A minibinder against a bacterial tetraphosphatase

The surface our binder covers is formed by helices near the start of the target chain and a loop from much farther along it. It is a hydrophobic patch bordered by charged and polar side chains, and it belongs to the symmetrical bis(5'-nucleosyl)-tetraphosphatase of Eubacteriales. All structures and binding effects here are computed, and none has been tested by experiment.

The target sequence: MDYIANRDSIVKELARQVKGEKFIHSLGVEETAVQLARRYGENEKKAGLAGLLHDYTKQKDNVLLAKKYRIPYLVEKTLHGHTAAAVLKEKGYITDEDVLSAIRWHTTGRENMTLLEKIIYLADYIEPNRDFDGVEKLRRLSFEDIDKAVLFGLQMSIGHILENKSLIDTDSVGAYNYYRKLLPKEDI

The starting binder, 85 residues long: MSRAKKLVKNPELFKEKVEKLKKIIGEEDFNKILKALAELLNEPYDEKSKQLFAAYLVVMVEGFVPKAKTPEEYKDALYYRLRGR

Predicted complex (target, then binder):
Amino acid sequence: MDYIANRDSIVKELARQVKGEKFIHSLGVEETAVQLARRYGENEKKAGLAGLLHDYTKQKDNVLLAKKYRIPYLVEKTLHGHTAAAVLKEKGYITDEDVLSAIRWHTTGRENMTLLEKIIYLADYIEPNRDFDGVEKLRRLSFEDIDKAVLFGLQMSIGHILENKSLIDTDSVGAYNYYRKLLPKEDI
Amino acid sequence: MSRAKKLVKNPELFKEKVEKLKKIIGEEDFNKILKALAELLNEPYDEKSKQLFAAYLVVMVEGFVPKAKTPEEYKDALYYRLRGR
Repeated sequence: MDYIANRDSIVKELARQVKGEKFIHSLGVEETAVQLARRYGENEKKAGLAGLLHDYTKQKDNVLLAKKYRIPYLVEKTLHGHTAAAVLKEKGYITDEDVLSAIRWHTTGRENMTLLEKIIYLADYIEPNRDFDGVEKLRRLSFEDIDKAVLFGLQMSIGHILENKSLIDTDSVGAYNYYRKLLPKEDI
Repeated sequence: MSRAKKLVKNPELFKEKVEKLKKIIGEEDFNKILKALAELLNEPYDEKSKQLFAAYLVVMVEGFVPKAKTPEEYKDALYYRLRGR
């Protein structure tokens, strides 16, 4: 699907699937992903499309969708990245595997992410409507050094999961350890 | 809590930012953009919802349109994001 030529209809479809503040969030992630893509030389159309649609199934029954698409999971909260990629592919809205992968992995990250995957992970975390302790530092790092930003974001995310005494998705652990090993300890 | 929701809870700052935006783009176009947002979201256009939509608009401008220099550039950028054009 041609993202630029069809954006109006894509936005209307998203508004049917994602309501309220989550829709505003999706618009914010789209724009932030394009800004990051511009900063790092990634394909802006891919970044915009992935950002706009990353939460497509956020407000759906993701346990049911996981069953339909045979998606194994431990953690329900991170499931919508995988189900959004599956649904968007099945509907033919996205056929580019790079874009689908960035949507799939945006909830947890993964080890050795592509540039597009890092961009969508960060855009979801720093879009203009987000407001949490550490967000301004993460915003600065995201535009300065994408790997440091990813590591900092993973560190905050895992820290929050531990504070809430929640299950940790093993993909997030893999992502954190990969970037922790890649970077000097004093850099964040 | 999102930046928009926190902004609504700070009435003095919220009012200041809304009036600044209205001066830039004009009150008539401000209201048209808010109504377009409500229609896109299929939500009622009552006083409580308008307040939150105005906060979303302020947040969008501060985050999305940092390089707009004219009222028309601000309006085009905001309308593009809502309509995809």

In the starting model, binder Leu37, Leu40, Leu41, Tyr56 and Phe64 cover the patch around target Phe23, Ile24 and Leu27. The binder's first few residues reach target Glu21 and the loop carrying Asn129 and Asp131, while its last helix meets target Arg7 and Glu31. This design is our first running best.

With Leu41→Phe/Glu43→Leu, would the binder hold the target more firmly? No, less firmly, by prediction. Binder Leu41 rests against target Phe23, whereas the larger ring lies against Gly20, Glu21 and Ile24. Binder Tyr56 gains contacts, but Leu37 loses target Ile24 and Leu40 loses target Ala15, so the ring may disturb its neighbors. Position 43 has little contact either way, though its swap could also contribute.

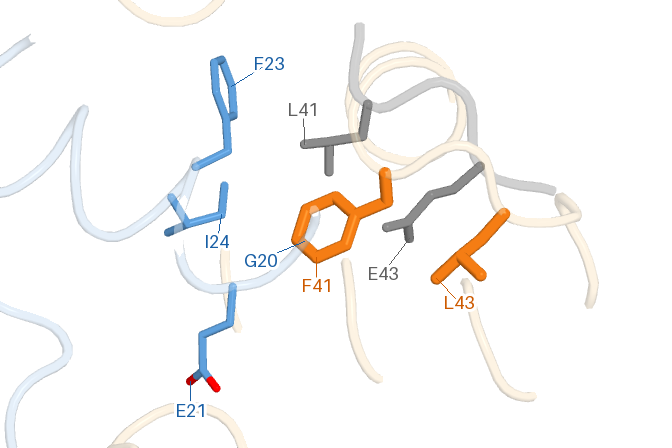
Leu41→Phe/Glu43→Leu, with old side chains in gray, new ones in orange, and target Gly20, Glu21, Phe23 and Ile24 in blue. Dashes in these pictures mark polar contacts in a single prediction; a bond that most other predictions lack is treated as absent in the text.

Can the Leu40→Ser/Tyr56→Gln mutant out-bind the running best? No, it is predicted to fall far short, and it cannot be placed reliably on the target. Binder Leu40 ordinarily nestles among target Lys12, Ala15 and Phe23, and Tyr56 leans on target Glu21 and Ile24. Smaller polar side chains probably give up that packing, but we cannot divide the loss between them.

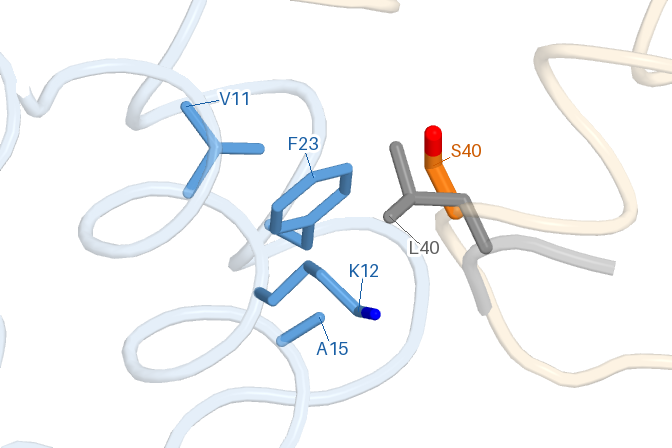
Leu40→Ser beside target Val11, Lys12, Ala15 and Phe23.

Where does the Ser2→Ala/Gly84→Asn mutant land relative to the running best? Below it in predicted binding. Alanine lacks the hydroxyl with which binder Ser2 can hydrogen-bond to target Glu21. Binder Gly84 only grazes target Arg7 and Asp8, and asparagine finds no lasting partner. Binder Lys5 also loses its packing against Glu21, and Phe64 leaves target Leu27. The missing hydrogen bond is a plausible cause, though it is not isolated.

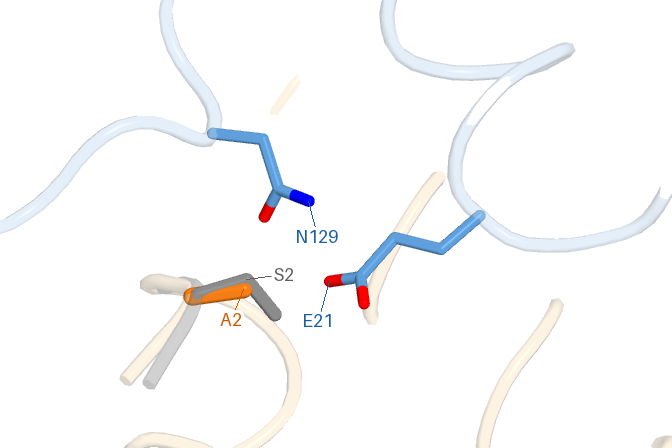
Ser2→Ala beside target Glu21 and Asn129.

Does Leu40→Ser/Phe64→Tyr reduce the binder's affinity? Yes, predicted affinity drops sharply, and no dependable bound arrangement emerges. Serine takes away the hydrocarbon that meets target Lys12, Ala15 and Phe23, while tyrosine adds a hydroxyl to a ring lying against target Leu27, Gly28, Glu31 and Pro128. This mutant alone cannot tell us which matters more.

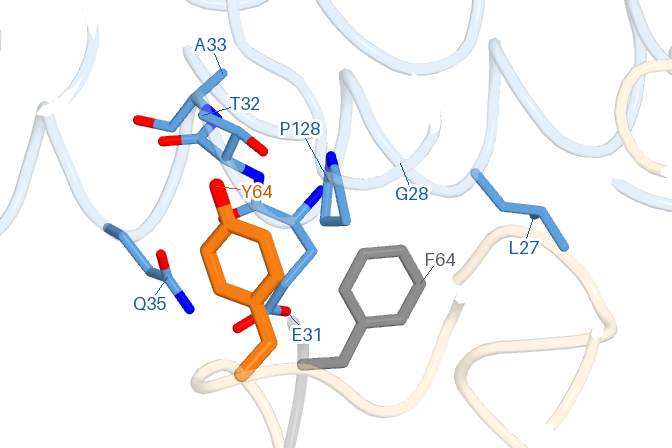
Phe64→Tyr laid onto the earlier design's pose, near target Leu27, Gly28, Glu31 and Pro128.

Does Leu34→Ile/Phe64→Tyr strengthen or weaken the complex? Neither, as computed, so the running best stands. Binder position 34 makes no persistent contact before or after. Tyr64 keeps target Glu31 and Pro128 while letting go of Leu27 and Gly28. Since tyrosine is tolerated here, Leu40→Ser becomes the likelier cause of the previous collapse.

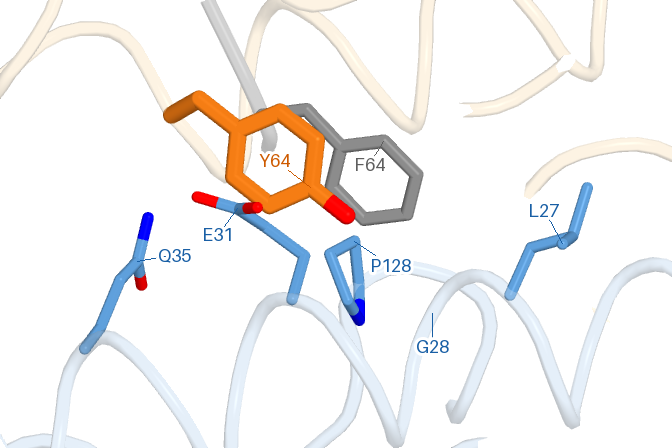
Phe64→Tyr beside target Leu27, Gly28, Glu31, Gln35 and Pro128.

Should Arg3→Ile/Leu40→Phe be avoided? Yes, predicted binding drops steeply, and the binder's placement becomes uncertain. Binder Arg3 lies against target Asn129, bonds to it backbone to backbone, and forms a salt bridge with Glu136, albeit near the like charge of Arg139. Isoleucine cannot make that bridge, and phenylalanine may fit poorly in leucine's place beside target Phe23. Either swap could be responsible.

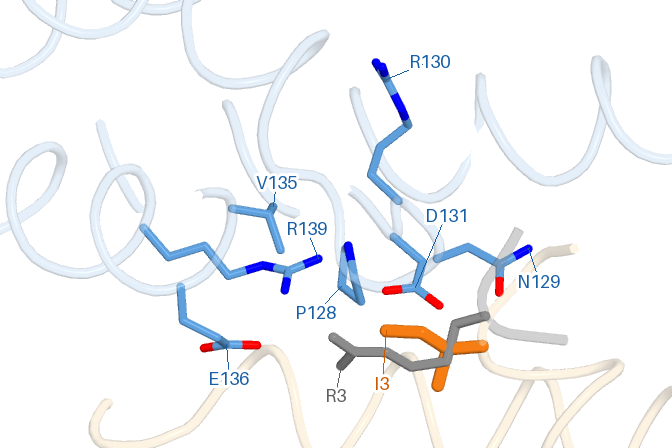
Arg3→Ile beside target Asn129, Asp131, Glu136 and Arg139.

Given Arg81→Lys/Leu82→Ile, would the binder hold on more firmly? Yes, more firmly, the prediction says. Binder Lys81 keeps arginine's backbone hydrogen bond to target Arg7 and its salt bridge to Glu31. It also settles against Glu31 and bridges to Glu30, which may outweigh sitting near the positive Arg7. Binder Ile82 only brushes target Val11, as leucine brushes Val11 and Leu27, and binder Arg85 gains contact with target Asp8. The contacts point toward the lysine without proving its role. Both swaps pass into the new running best.

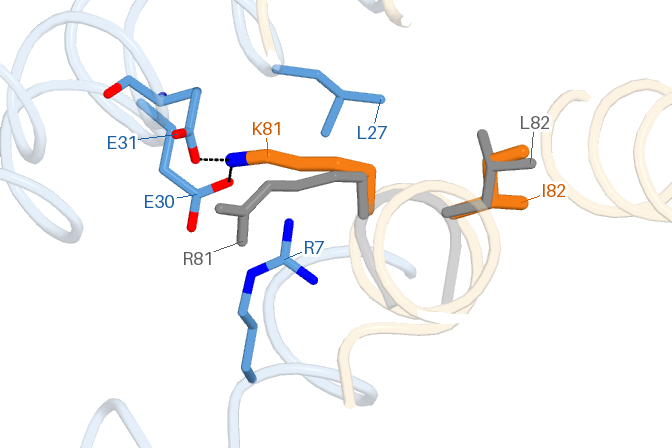
Arg81→Lys/Leu82→Ile beside target Arg7, Leu27, Glu30 and Glu31.

Can Phe64→Val/Tyr80→Arg out-bind this running best? No, it is expected to fall short. Valine retains only target Glu31 from the ring's former neighbors. Binder Arg80 keeps the backbone hydrogen bond to target Arg7 but loses tyrosine's packing against it, and binder Arg85 leaves target Asp8. Reduced contact at either site might explain the decline.

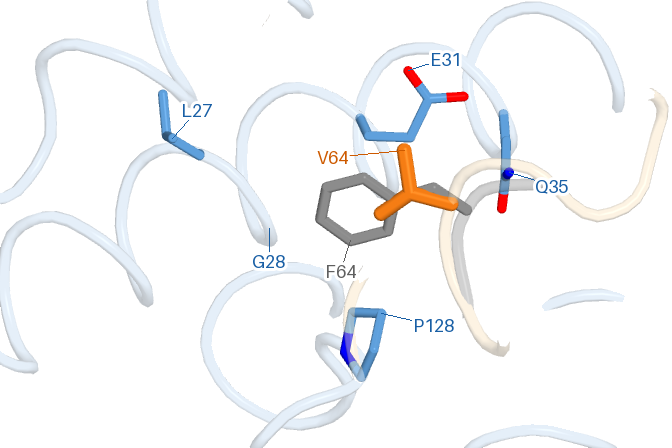
Phe64→Val beside target Leu27, Gly28, Glu31 and Pro128.

Where does Leu40→Lys/Lys81→Arg land against the running best? Far below it in predicted binding, with no trustworthy model of the complex. Arginine at binder position 81 merely restores a residue with which the starting design docks. Suspicion therefore falls on Lys40, which brings a charge to where leucine sits against the nonpolar Ala15 and Phe23 of the target.

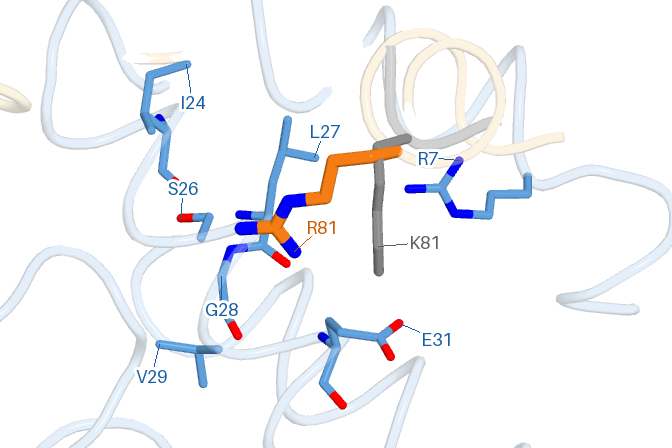
Lys81→Arg laid onto the earlier design's pose, near target Arg7, Leu27 and Glu31.

Does Lys5→Asn/Tyr80→Glu reduce affinity? Yes, computed affinity seems to decrease. Binder Asn5 offers target Glu21 a hydrogen bond in place of lysine's salt bridge and packing. You might expect binder Glu80 to pair with target Arg7, but only the backbone bond remains, and the ring's contact is gone. Binder Arg85 also loses target Asp8, and a bridge from binder Arg3 to target Glu136 apparently does not compensate.

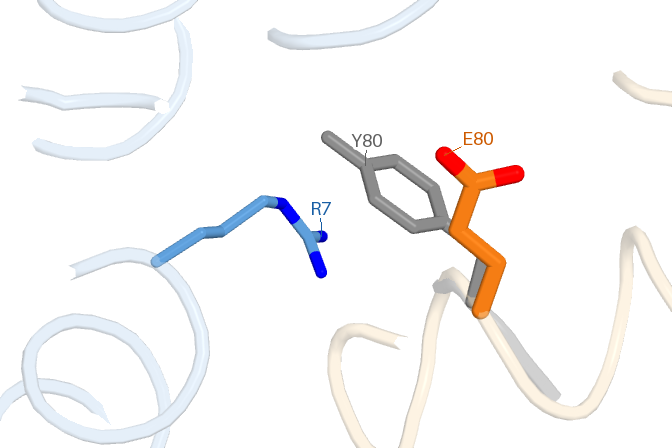
Tyr80→Glu beside target Arg7.

Does Leu41→Lys/Gly84→Ser strengthen or weaken the complex? It weakens it greatly, by prediction. Yet binder Lys41 keeps target Phe23 and adds Gly20 and Ile24, Ser84 hydrogen-bonds to target Asp8 as Arg85 leaves it, and Arg3 gains salt bridges. The contacts do not explain this result. One possibility is the cost of drawing a charged lysine out of water and onto a hydrophobic surface.

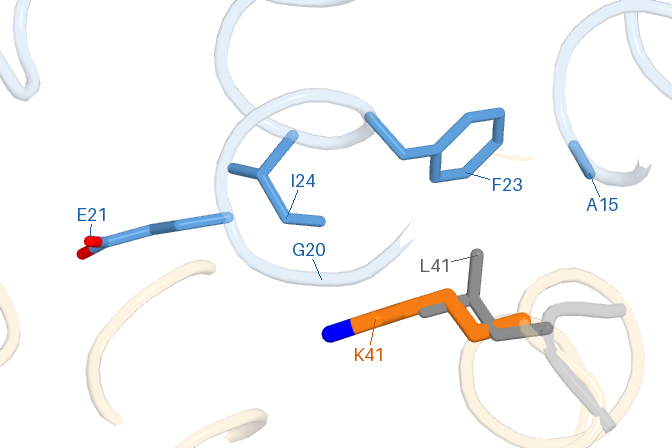
Leu41→Lys beside target Gly20, Glu21, Phe23 and Ile24.

Should we avoid Leu40→Phe/Gly84→Ser? Yes, modelled binding drops. Binder Phe40 keeps target Lys12 and Phe23 but trades Ala15 for Val11, perhaps because a flat ring cannot sit as branched leucine does. This time binder Ser84 has no stable contact, so its earlier bonds look unreliable, and Arg85 again loses target Asp8. The milder decline with the same serine adds to the suspicion of Lys41.

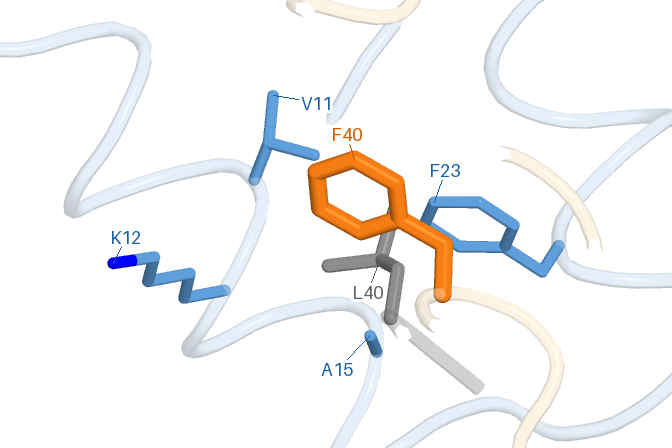
Leu40→Phe beside target Val11, Lys12, Ala15 and Phe23.

Would Lys81→Trp/Gly84→Tyr give the binder a firmer hold? No, the predicted hold is about as firm as before, and neither swap is kept. Tryptophan gives up the salt bridges to target Glu30 and Glu31, keeps the bond to Arg7, and lies against Leu27 while hydrogen-bonding to its backbone. Binder Tyr84 just skims target Asp8. Binder Met60 and Phe64 gain packing while Tyr80 loses some, so the gains and losses seem to balance.

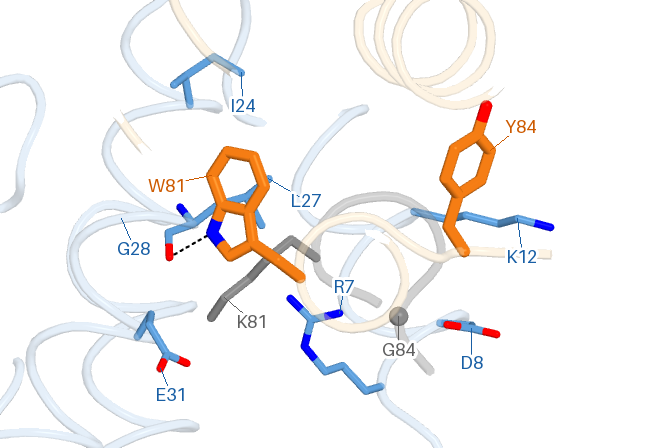
Lys81→Trp/Gly84→Tyr beside target Arg7, Asp8, Leu27 and Glu31.

Can the Phe64→Leu/Ala68→Val mutant out-bind the running best? Yes, it is predicted to, and both swaps are carried forward. Binder Leu64 keeps target Glu31 but loses Leu27, Gly28 and Pro128, and position 68, in a binder loop, makes no lasting contact with either side chain. Binder Tyr56 gains a hydrogen bond to target Glu21, while Arg85 loses target Asp8. Valine at 64 keeps the same lone partner in a weaker mutant, so that contact cannot explain the gain. The pair may subtly change how the binder sits.

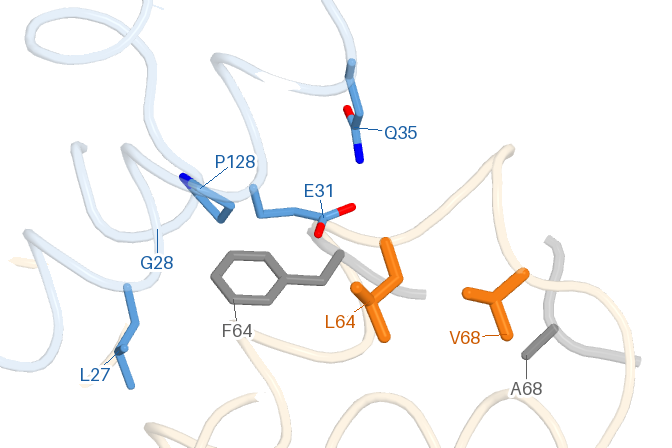
Phe64→Leu/Ala68→Val beside target Leu27, Glu31, Gln35 and Pro128.

Where does Leu41→Lys/Tyr56→Phe land relative to this running best? Far below it, as computed, with no convincing bound position. Phenylalanine lacks the hydroxyl that binder Tyr56 can offer target Glu21, and lysine again replaces the leucine beside target Phe23. Both Lys41 mutants fare very badly, which suggests that charge is unwelcome there.

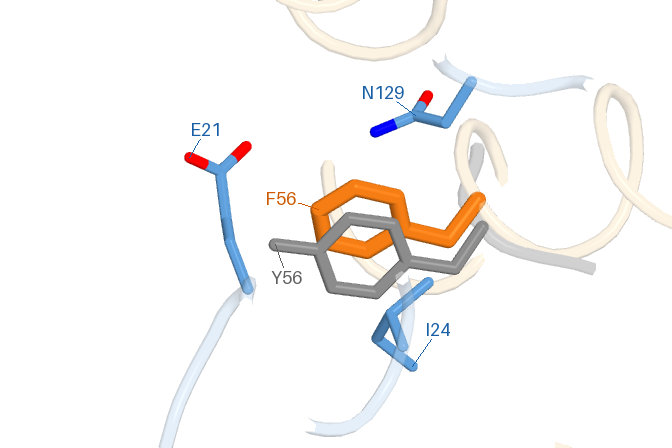
Tyr56→Phe beside target Glu21, Ile24 and Asn129.

Does Leu40→Phe/Tyr80→Ile reduce affinity? Yes, predicted affinity falls a long way. In the running best, binder Leu40 touches target Val11, Lys12, Ala15 and Phe23, of which the ring keeps only Val11 and Phe23. Binder Ile80 loses target Arg7 altogether, backbone bond included. Binder Met60 and Gly63 also release target Ile24 and Gln35, respectively, so the loosening appears to spread beyond the swaps.

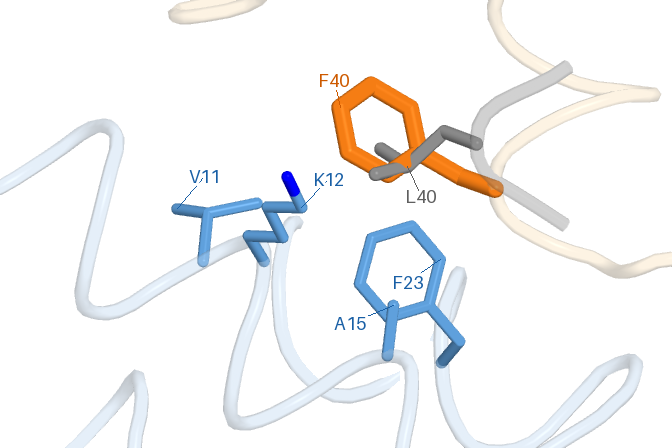
Leu40→Phe among target Val11, Lys12, Ala15 and Phe23.

Does Ala4→Gly/Leu64→Met strengthen or weaken the complex? It weakens the modelled complex greatly, and the binder shifts. Binder Gly4 loses alanine's backbone hydrogen bond to target Asn129, and Met64 scarcely reaches target Glu31 and Gln35. Binder Ser2 and Arg3 leave target Glu21 and Asn129, while Lys5 and Leu7 make new backbone bonds to the target loop. Flexible glycine may unsettle the binder's first helix, though methionine could share the blame.

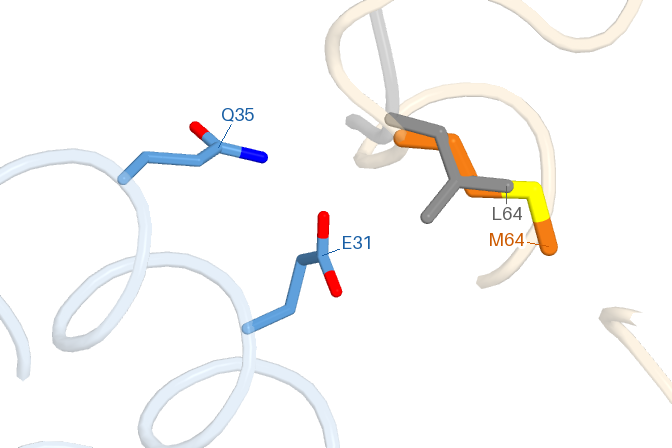
Leu64→Met beside target Glu31 and Gln35.

The best design overall carries Phe64→Leu/Ala68→Val/Arg81→Lys/Leu82→Ile. It is predicted to bind far better than the start, and its interface is modelled with confidence.

Its sequence: MSRAKKLVKNPELFKEKVEKLKKIIGEEDFNKILKALAELLNEPYDEKSKQLFAAYLVVMVEGLVPKVKTPEEYKDALYYKIRGR

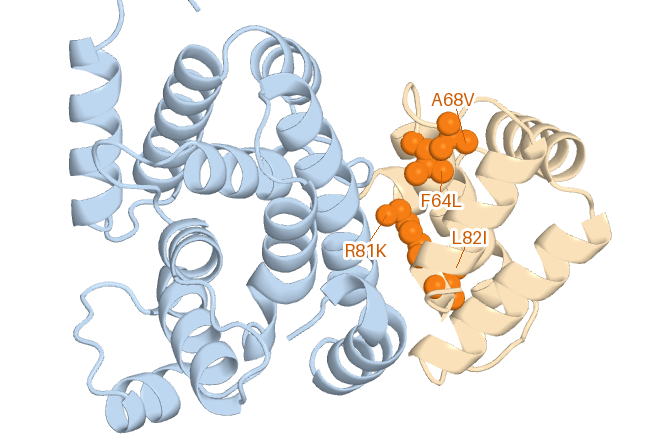
The whole final complex, with the target in pale blue, the binder in pale orange and the side chains that differ from the start as orange spheres.

So what does this target want? At the center, the predictions favor leucines at binder positions 40 and 41 against target Phe23, with Leu37, Tyr56 and Met60 covering target Ile24. They disfavor every mutant that puts serine, lysine or phenylalanine at 40, or lysine or phenylalanine at 41, although each swap comes with a partner. Near target Glu31, they favor binder Lys81 together with Ile82, and Leu64 together with Val68. This region seems more forgiving, since mutants with Trp81 or Tyr64 tie their running best.

Around the edge, the predictions favor keeping binder Ser2, Lys5 and Tyr56 as polar partners for target Glu21, Lys6 opposite target Asp131, Arg3 and Ala4 bonded through their backbones to target Asn129, and the Tyr80 ring against target Arg7. They counsel against glycine at position 4, against trading that ring for a charged or branched side chain, and against seeking extra contacts by putting charge on the hydrophobic patch.